The target is a bacterial YdhG-like domain-containing protein.

Target sequence: MNANPDSVVEQVFTSYPVGIREPLLELRALIIEVAAATEGVGPLTETLKWGQPSYLTEQSKSGTTVRIDQFDEGHVAVLVNCQTTLIETARIAFPDLTYSKSRAIVLPTSDELPRDELGLFIAMALTYKLRK

Starting nanobody, numbered sequentially along the chain: QVQLQESGGGLVQAGGSLRLSCTASGRTSDIKYEGWFRQAPGKDREFVAAINVIRSYTDNAGSVKGRFTISRDNAKNTVYLQMNSLKPEDTAVYYCAALIDPLIDSRNDFEYWGQGTQVTVSS

Computed backbone of the complex, before any changes:
């Protein structure tokens, strides 16, 4: 029964509505790009947590897991563990972004993604344990 | 608001099987996650299994992996827990739980709970 993790993750992306899938694929690409550009991060592991595409620094152990998912019909989200300080830090650094609780940046699919802010946030998440 | 009603509990001999059902009513189209938890006397409530309703992704606690299966009938708004190879240690009140928030982080995020159904496994 256990499917190939890559195959299962691709099935999840296919299951999203097109207007949601495209921004999520853009977020996926940004996460991979930031990982490659950020010293100490190394290769990511892509898997599912709670049915959500998830990006782990399993080999380097440099950071905390980054997840992405649909928030609602018109929004996607970037999620981190609520016990980290990442959302608290992001609220100070990027006060114009929208957040949910201490776990998510919430992004409208009607707008272009704020790639500069997200890239910095993702880099912070992927190096979270290097700074602690 | 979401209401949950469990059924299917009872007394079973070790090695036997039971199937629990949980039917949801109210804002059922908003449900994003459903799960099963259990609580034995004198112990904390513990996670058993969960399903991401939209993605049909399931996860099980290690202690029940290979023995319990969560599934959902979306037309009936009903989630099931198939429990096989039951052990006396599985004796507990089993609770159905639901979450309408897409941003789940942990097992502690479930908001709506049923009243529970007793499962007793005799040796």
């Amino acid at each position: 029964m256990n499917a190939n993790p890559d195959s299962v993750v691709e099935q999840v992306f296919t299951s999203y509505p097109v207007g949601i899938r495209e921004p999520l694929l853009e977020l996926r690409a940004l996460i991979i790009e930031v990982a490659a550009a950020t010293e100490g991060v190394g290769p990511l592991t892509e898997t599912l947590k709670w049915g959500q595409p998830s990006y782990l620094t399993e080999q380097s152990k440099s950071g905390t897991t980054v997840r992405i998912d649909q928030f609602d019909e018109g929004h996607v989200a970037v999620l981190v563990n609520c016990q980290t300080t990442l959302i608290e830090t992001a609220r100070i650094a990027f006060p114009d972004l929208t957040y949910s609780k201490s776990r998510a940046i919430v992004l409208p699919t009607s707008d272009e993604l704020p790639r500069d802010e997200l890239g910095l946030f993702i880099a912070m998440a992927l190096t979270y344990k290097l700074r602690k | 608001q979401v209401q949950l009603q469990e059924s299917g509990g009872g007394l079973v001999q070790a090695g036997g099987s039971l199937r629990l059902s949980c039917t949801a009513s109210g804002r059922t189209s908003d449900i994003k996650y459903e799960g099963w938890f259990r609580q034995a006397p004198g112990k904390d409530r513990e996670f058993v299994a969960a399903i991401n309703v939209i993605r049909s992704y399931t996860d099980n606690a290690g202690s029940v992996k290979g023995r319990f299966t969560i599934s959902r009938d979306n037309a009936k708004n009903t989630v099931y827990l198939q429990m096989n190879s039951l052990k006396p240690e599985d004796t507990a009140v089993y609770y159905c739980a639901a979450l309408i928030d897409p941003l789940i982080d942990s097992r502690n995020d479930f908001e709506y709970w049923g009243q529970g159904t007793q499962v007793t496994v005799s040796s």

All structures here are computed models, and the effects on binding are computational predictions that have not been tested experimentally.

## Step 1: Arg55→Tyr

Arg55→Tyr, in the nanobody's CDR2, ranks far worse than the starting design. The arginine hydrogen-bonds to the target's Ser15 and Gln70 and lies against its Tyr16. With tyrosine, the model finds no reliable binding arrangement, so we cannot tell which interaction fails.

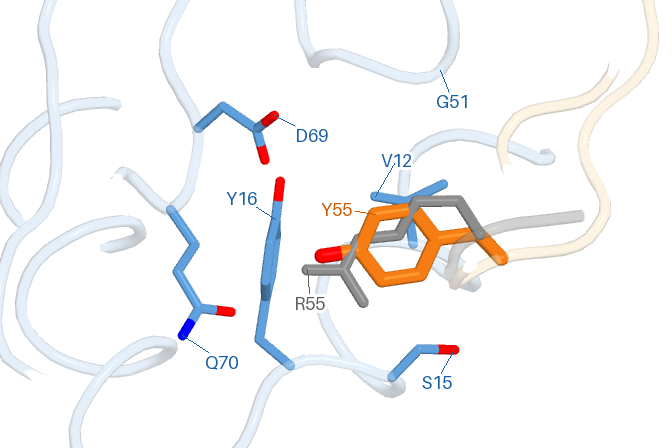
Arg55→Tyr near the target's Ser15, Tyr16 and Gln70, with the old side chain in gray, the new one in orange and target residues in blue. In every panel, a dashed line is a polar contact in that particular model; the text follows the consensus of the predictions, so the two can differ.

## Step 2: Arg55→Trp

Arg55→Trp is also expected to reduce affinity sharply. Tryptophan rests against the target's Ser15 and Tyr16 but makes neither of arginine's hydrogen bonds. A broad, rigid ring seems a poor substitute for a flexible chain with a charged tip.

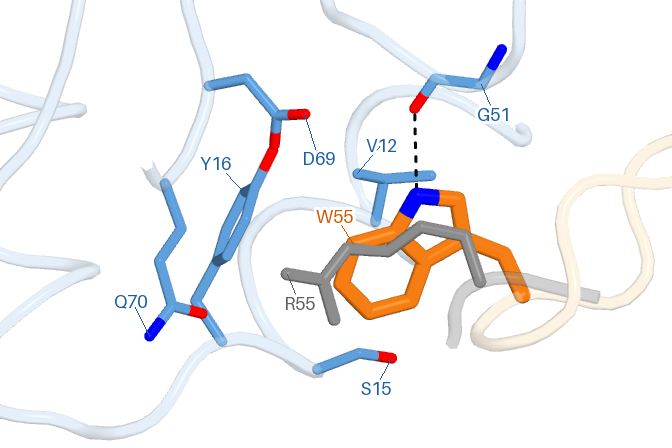
Arg55→Trp beside the target's Ser15, Tyr16 and Gln70.

## Step 3: Asp105→Asn

With Asp105→Asn in CDR3, the ranking hardly moves. The neutral amide gives up a salt bridge to the target's Arg67 but keeps the hydrogen bond to its Cys82 backbone. Nearby, the nanobody's Asp101 picks up a salt bridge to target Arg103, which may offset the loss.

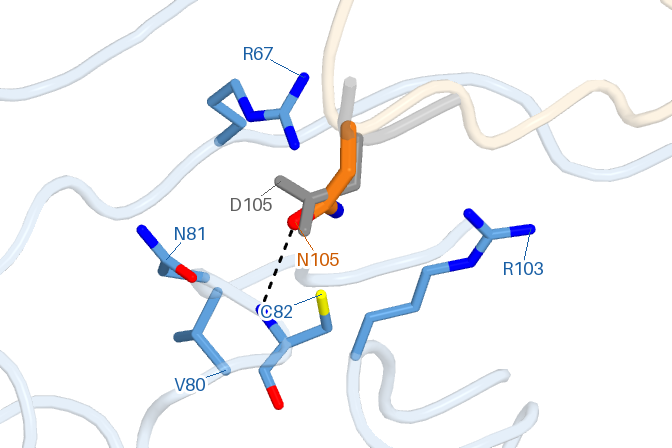
Asp105→Asn with the target's Arg67 and Cys82.

## Step 4: Arg55→Lys/Asp105→Glu

Arg55→Lys/Asp105→Glu ranks about level with the working design, which is still the starting sequence. Lysine trades arginine's hydrogen bonds for a salt bridge to the target's Asp69 and packs against its Val12 and Tyr16. Glutamate loses the bridge to target Arg67 but keeps the Cys82 backbone bond. Both swaps preserve charge and appear tolerable together, though one could be masking the other.

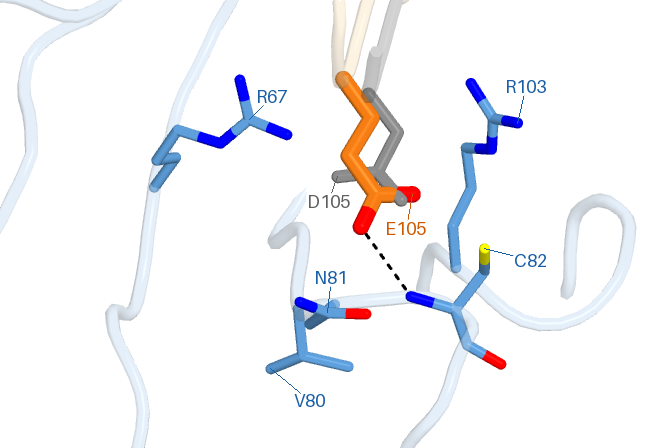
Asp105→Glu near the target's Arg67, Asn81 and Cys82.

## Step 5: Ser106→Ala

Removing a CDR3 hydroxyl with Ser106→Ala gives a design that ranks worse. Either residue only grazes the target's Trp50, and the nanobody's Phe47 and Ala50 actually gain contact with that ring. The contacts do not explain the drop.

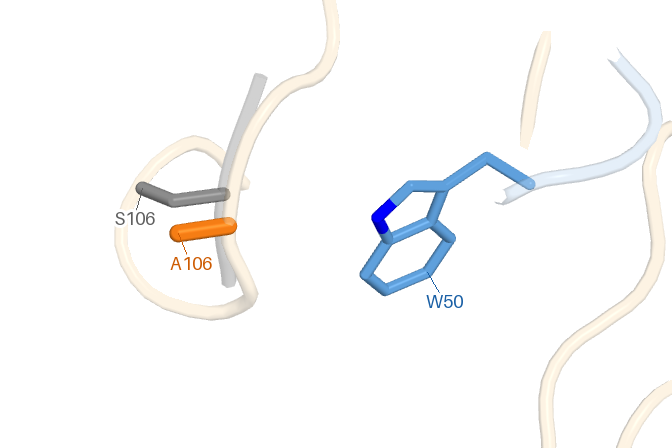
Ser106→Ala and the target's Trp50.

## Step 6: Leu103→Val

Leu103→Val, also in CDR3, is expected to reduce affinity. Leucine sits against the target's Phe71, Leu79 and Ala104, a hydrophobic patch on its strands. Valine keeps Phe71, Leu79 and a backbone hydrogen bond to target Arg103, but packs against that arginine in place of Ala104. The shorter side chain probably fills the patch less well.

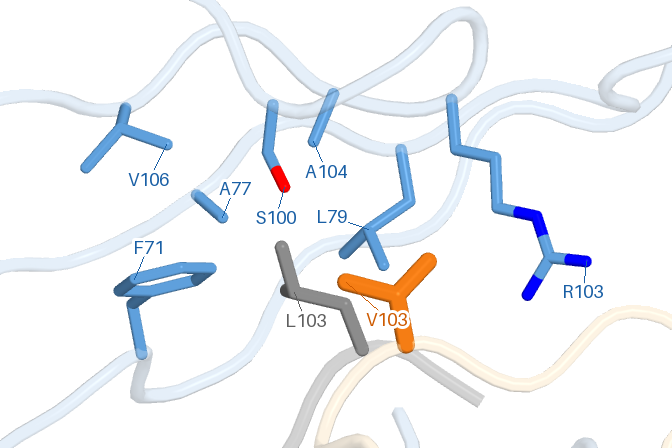
Leu103→Val among the target's Phe71, Leu79, Arg103 and Ala104.

## Step 7: Lys32→Tyr/Glu111→Lys

The pair Lys32→Tyr/Glu111→Lys ranks far worse. Neither original residue has a lasting contact with the target. Tyr32, in CDR1, adds hydrogen bonds to the target's Asp69 and Gln70 backbone, while the nanobody's Arg55 loses its own bond to Gln70. In CDR3, Lys111 puts a positive charge near target Lys101. Repulsion is a plausible cause, but the mutations are not tested separately.

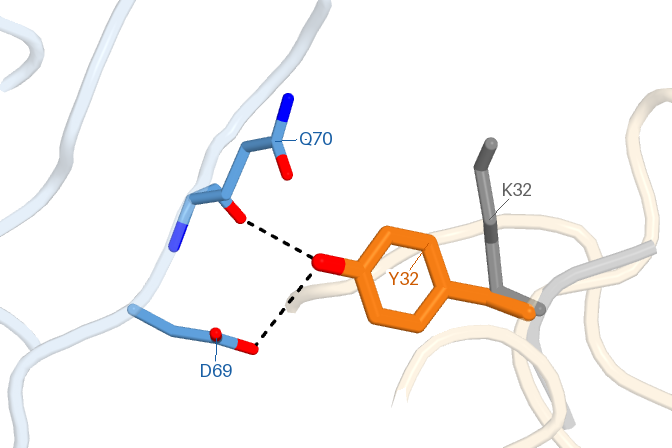
Lys32→Tyr beside the target's Asp69 and Gln70.

## Step 8: Arg55→Gln

Arg55→Gln ranks worse, though less severely than the aromatic replacements. Glutamine still lies against the target's Tyr16 and hydrogen-bonds to Tyr16 and Asp69 instead of Ser15 and Gln70. Hydrogen bonding alone seems insufficient here, which points to arginine's reach or charge.

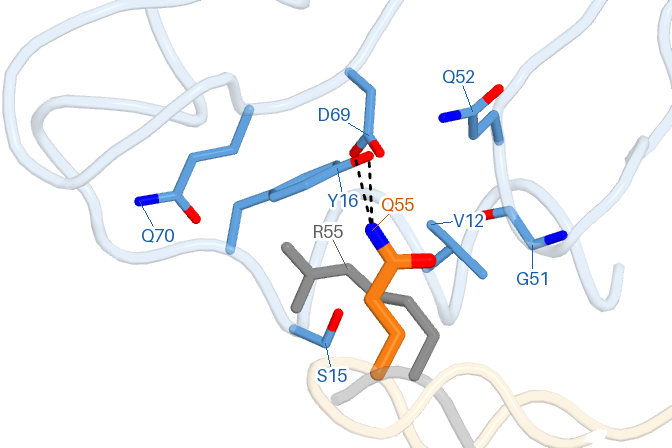
Arg55→Gln near the target's Ser15, Tyr16, Asp69 and Gln70.

## Step 9: Tyr33→Arg/Tyr57→Gln

Predicted affinity falls steeply with Tyr33→Arg/Tyr57→Gln. In the working design, Tyr33 in CDR1 hydrogen-bonds to the target's Gln52, and Tyr57 in CDR2 covers its Leu48 and Gly51. With both rings gone, the complex cannot be modeled with confidence, and this step alone cannot assign the blame.

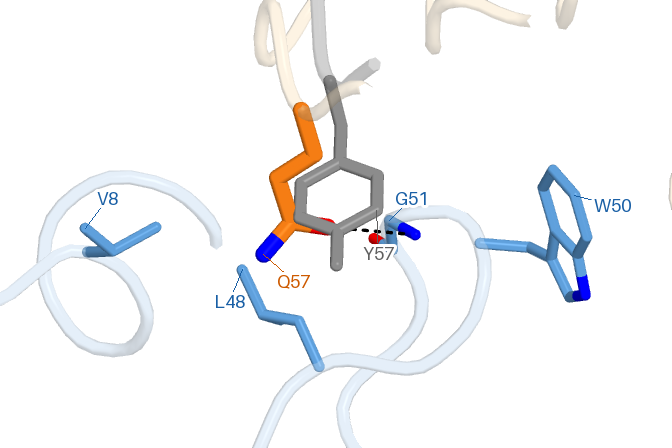
Tyr57→Gln with the target's Leu48, Trp50 and Gly51.

## Step 10: Leu103→Val/Phe110→Tyr

Leu103→Val/Phe110→Tyr ranks far worse and yields no dependable placement on the target. Phe110, in CDR3, normally packs against the target's Trp50. Valine alone was a smaller setback, so the added hydroxyl may do further harm, at least in this combination.

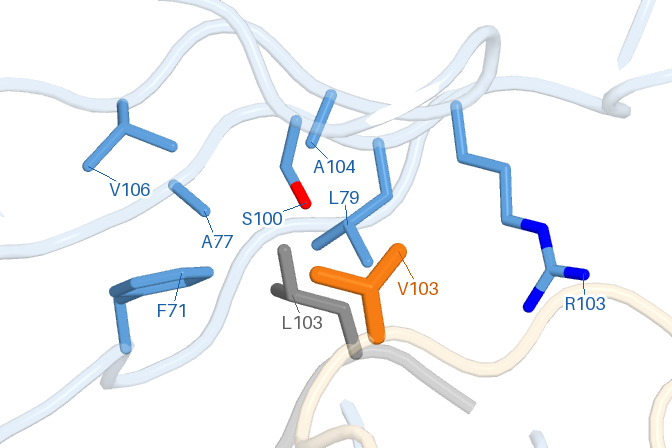
Leu103→Val by the target's Phe71, Leu79 and Ala104.

## Step 11: Arg55→Phe/Phe110→Lys

A large loss of affinity is expected from Arg55→Phe/Phe110→Lys. The model again fails to settle on a complex. Phenylalanine cannot make arginine's hydrogen bonds, and lysine removes an aromatic partner of the target's Trp50. Either could be responsible.

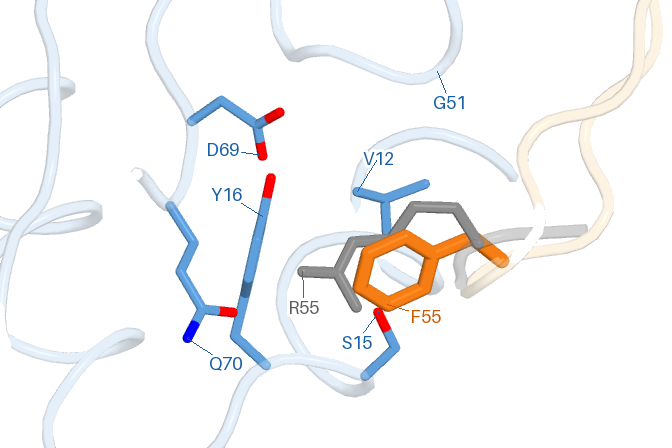
Arg55→Phe, overlaid on the earlier design's pose, near the target's Ser15, Tyr16 and Gln70.

## Step 12: Arg107→Gln

Arg107→Gln, in CDR3, ranks better and becomes the working design. Both side chains pack against the target's Trp50. The nanobody's Ala50 now touches that ring too, but it also did so in variants that ranked worse. Shedding a positive charge may suit a site that includes the target's Arg67, Lys101 and Arg103, although the contacts do not establish this.

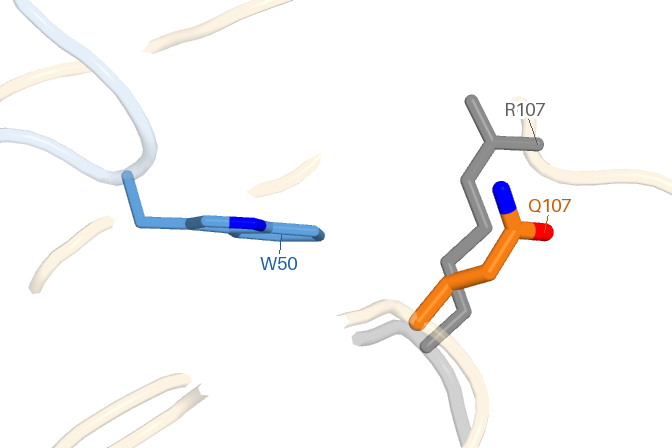
Arg107→Gln next to the target's Trp50.

## Step 13: Ile54→Pro/Pro102→Ile

Ile54→Pro/Pro102→Ile is expected to enhance affinity, and both mutations carry forward. In CDR3, Ile102 keeps proline's contact with the target's Phe71 and restores a backbone hydrogen bond to its Gln52, present at the start but absent after step 12.

Position 54 has no persistent target contact either way, though proline may stiffen CDR2. In that loop, Asn52 now packs against target Gly51, and Arg55 engages target Val12 and Ser15 while releasing Gln70. The gain belongs to the pair, since neither mutation is tried alone.

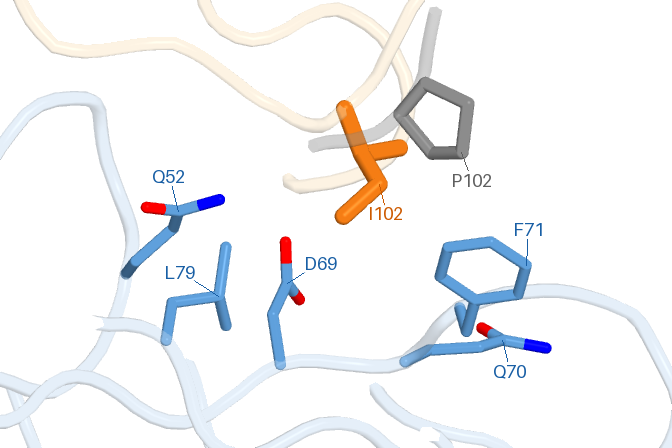
Pro102→Ile with the target's Gln52, Phe71 and Leu79.

## Step 14: Tyr33→Phe

Tyr33→Phe ranks better still and joins the working design. By now Tyr33 both packs against the target's Trp50 and hydrogen-bonds to its Gln52. Phenylalanine keeps only the packing, and the nanobody's Leu103 also slips away from target Phe71. The ring appears to be what matters, perhaps because the hydroxyl's bond does not repay the cost of taking it out of water.

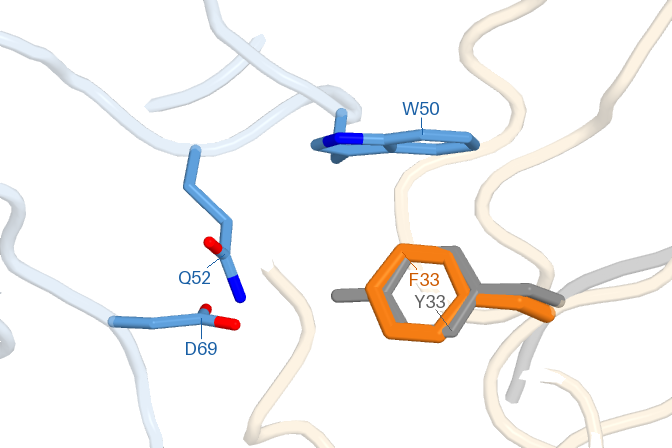
Tyr33→Phe near the target's Trp50 and Gln52.

## Step 15: Ile104→Glu/Asp105→Gly

Changing two CDR3 neighbors, Ile104→Glu/Asp105→Gly, ranks far worse. Glutamate gains a salt bridge to the target's Arg103 but abandons isoleucine's packing against Trp50. Glycine loses aspartate's bridges to target Arg67 and Arg103, along with its bond to the Cys82 backbone. The nanobody's Leu103 also loses its backbone bond to target Arg103. The new charge pair probably cannot make up for so much disruption.

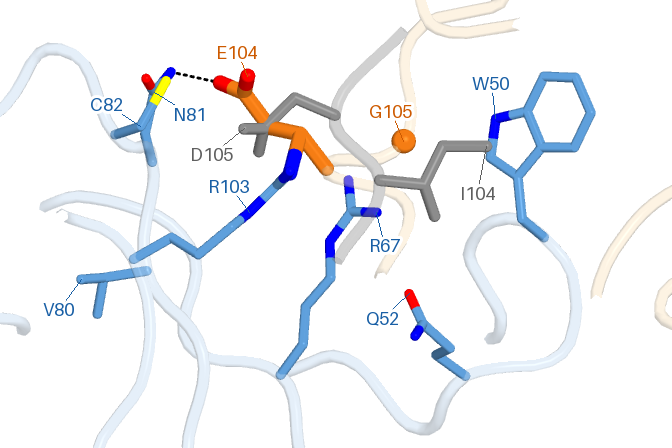
Ile104→Glu/Asp105→Gly among the target's Trp50, Arg67, Cys82 and Arg103.

## Step 16: Arg55→Gly

Arg55→Gly is expected to reduce affinity greatly. Contacts with the target's Val12, Ser15 and Tyr16 vanish with the side chain. Elsewhere in CDR2, Asn52 loses its bond to the target's Trp50 backbone, and Tyr57 leaves target Val8 and Leu48. This suggests that arginine helps hold the whole loop in place.

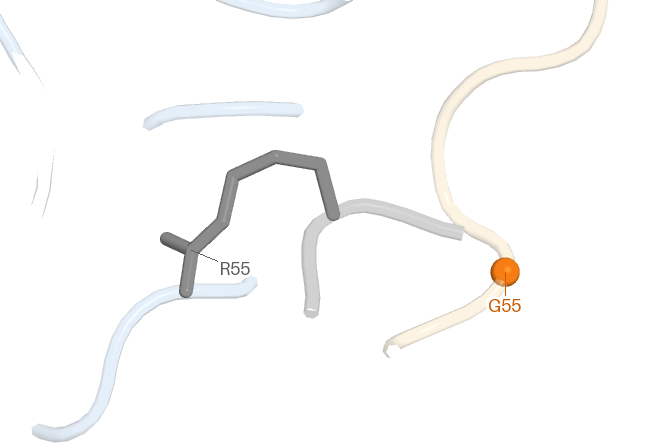
Arg55→Gly, with the old nanobody overlaid on the new pose and no target residue close enough to draw.

## Step 17: Tyr57→Gln

Tyr57→Gln on its own leaves the ranking essentially unchanged, so the working design keeps tyrosine. Glutamine retains contact with the target's Leu48 and Gly51 and exchanges Val8 and Trp50 for Val12. A ring seems optional here. That casts suspicion on Tyr33→Arg in step 9, although the surrounding sequence has since changed.

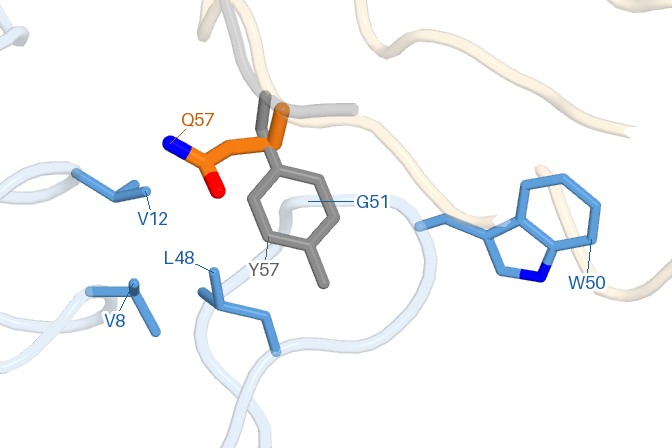
Tyr57→Gln with the target's Val8, Val12, Leu48, Trp50 and Gly51.

## What this target wants

The best design is the one from step 14, carrying Tyr33→Phe/Ile54→Pro/Pro102→Ile/Arg107→Gln. It ranks far better than the start, and its interface is modeled with confidence.

Final sequence: QVQLQESGGGLVQAGGSLRLSCTASGRTSDIKFEGWFRQAPGKDREFVAAINVPRSYTDNAGSVKGRFTISRDNAKNTVYLQMNSLKPEDTAVYYCAALIDILIDSQNDFEYWGQGTQVTVSS

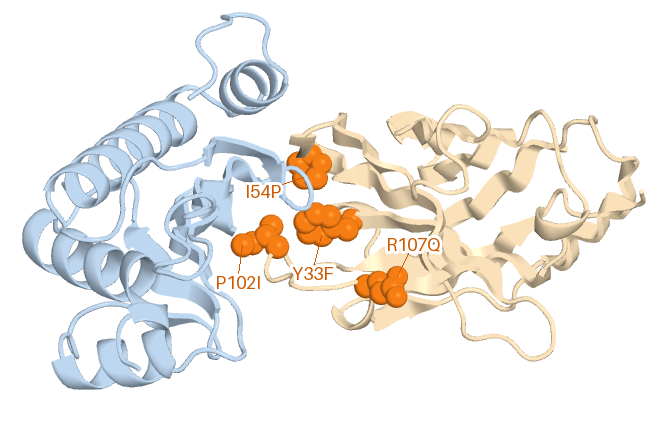
The final complex, with the target in pale blue, the nanobody in pale orange and the side chains that differ from the start as orange spheres.

The predictions favor hydrophobic side chains around the target's Trp50, supplied by the nanobody's Phe33, Ala50, Ile104 and Phe110. They prefer phenylalanine to tyrosine at position 33, and glutamine to arginine at 107. Over the target's Phe71 and Leu79, they favor Ile102 (tested only alongside Pro54) and leucine over valine at 103. Backbone hydrogen bonds from CDR3 to target Gln52, Arg67 and Arg103 accompany this packing.

At nanobody position 55, the models favor a long, positively charged side chain reaching toward the target's Val12, Ser15 and Tyr16. Arginine is best supported, and lysine holds level in a double mutant. The nanobody's Asp101, Asp105 and Asp109 complement the target's Lys101, Arg67 and Arg103, though position 105 also accepts asparagine, which keeps the bond to target Cys82. Position 57 tolerates glutamine.

The predictions argue against aromatics, glutamine or glycine at 55, and against alanine at 106. Evidence from paired mutations also cautions against putting a charge at 33, 104 or 110, glycine at 105, or a positive charge near the target's Lys101.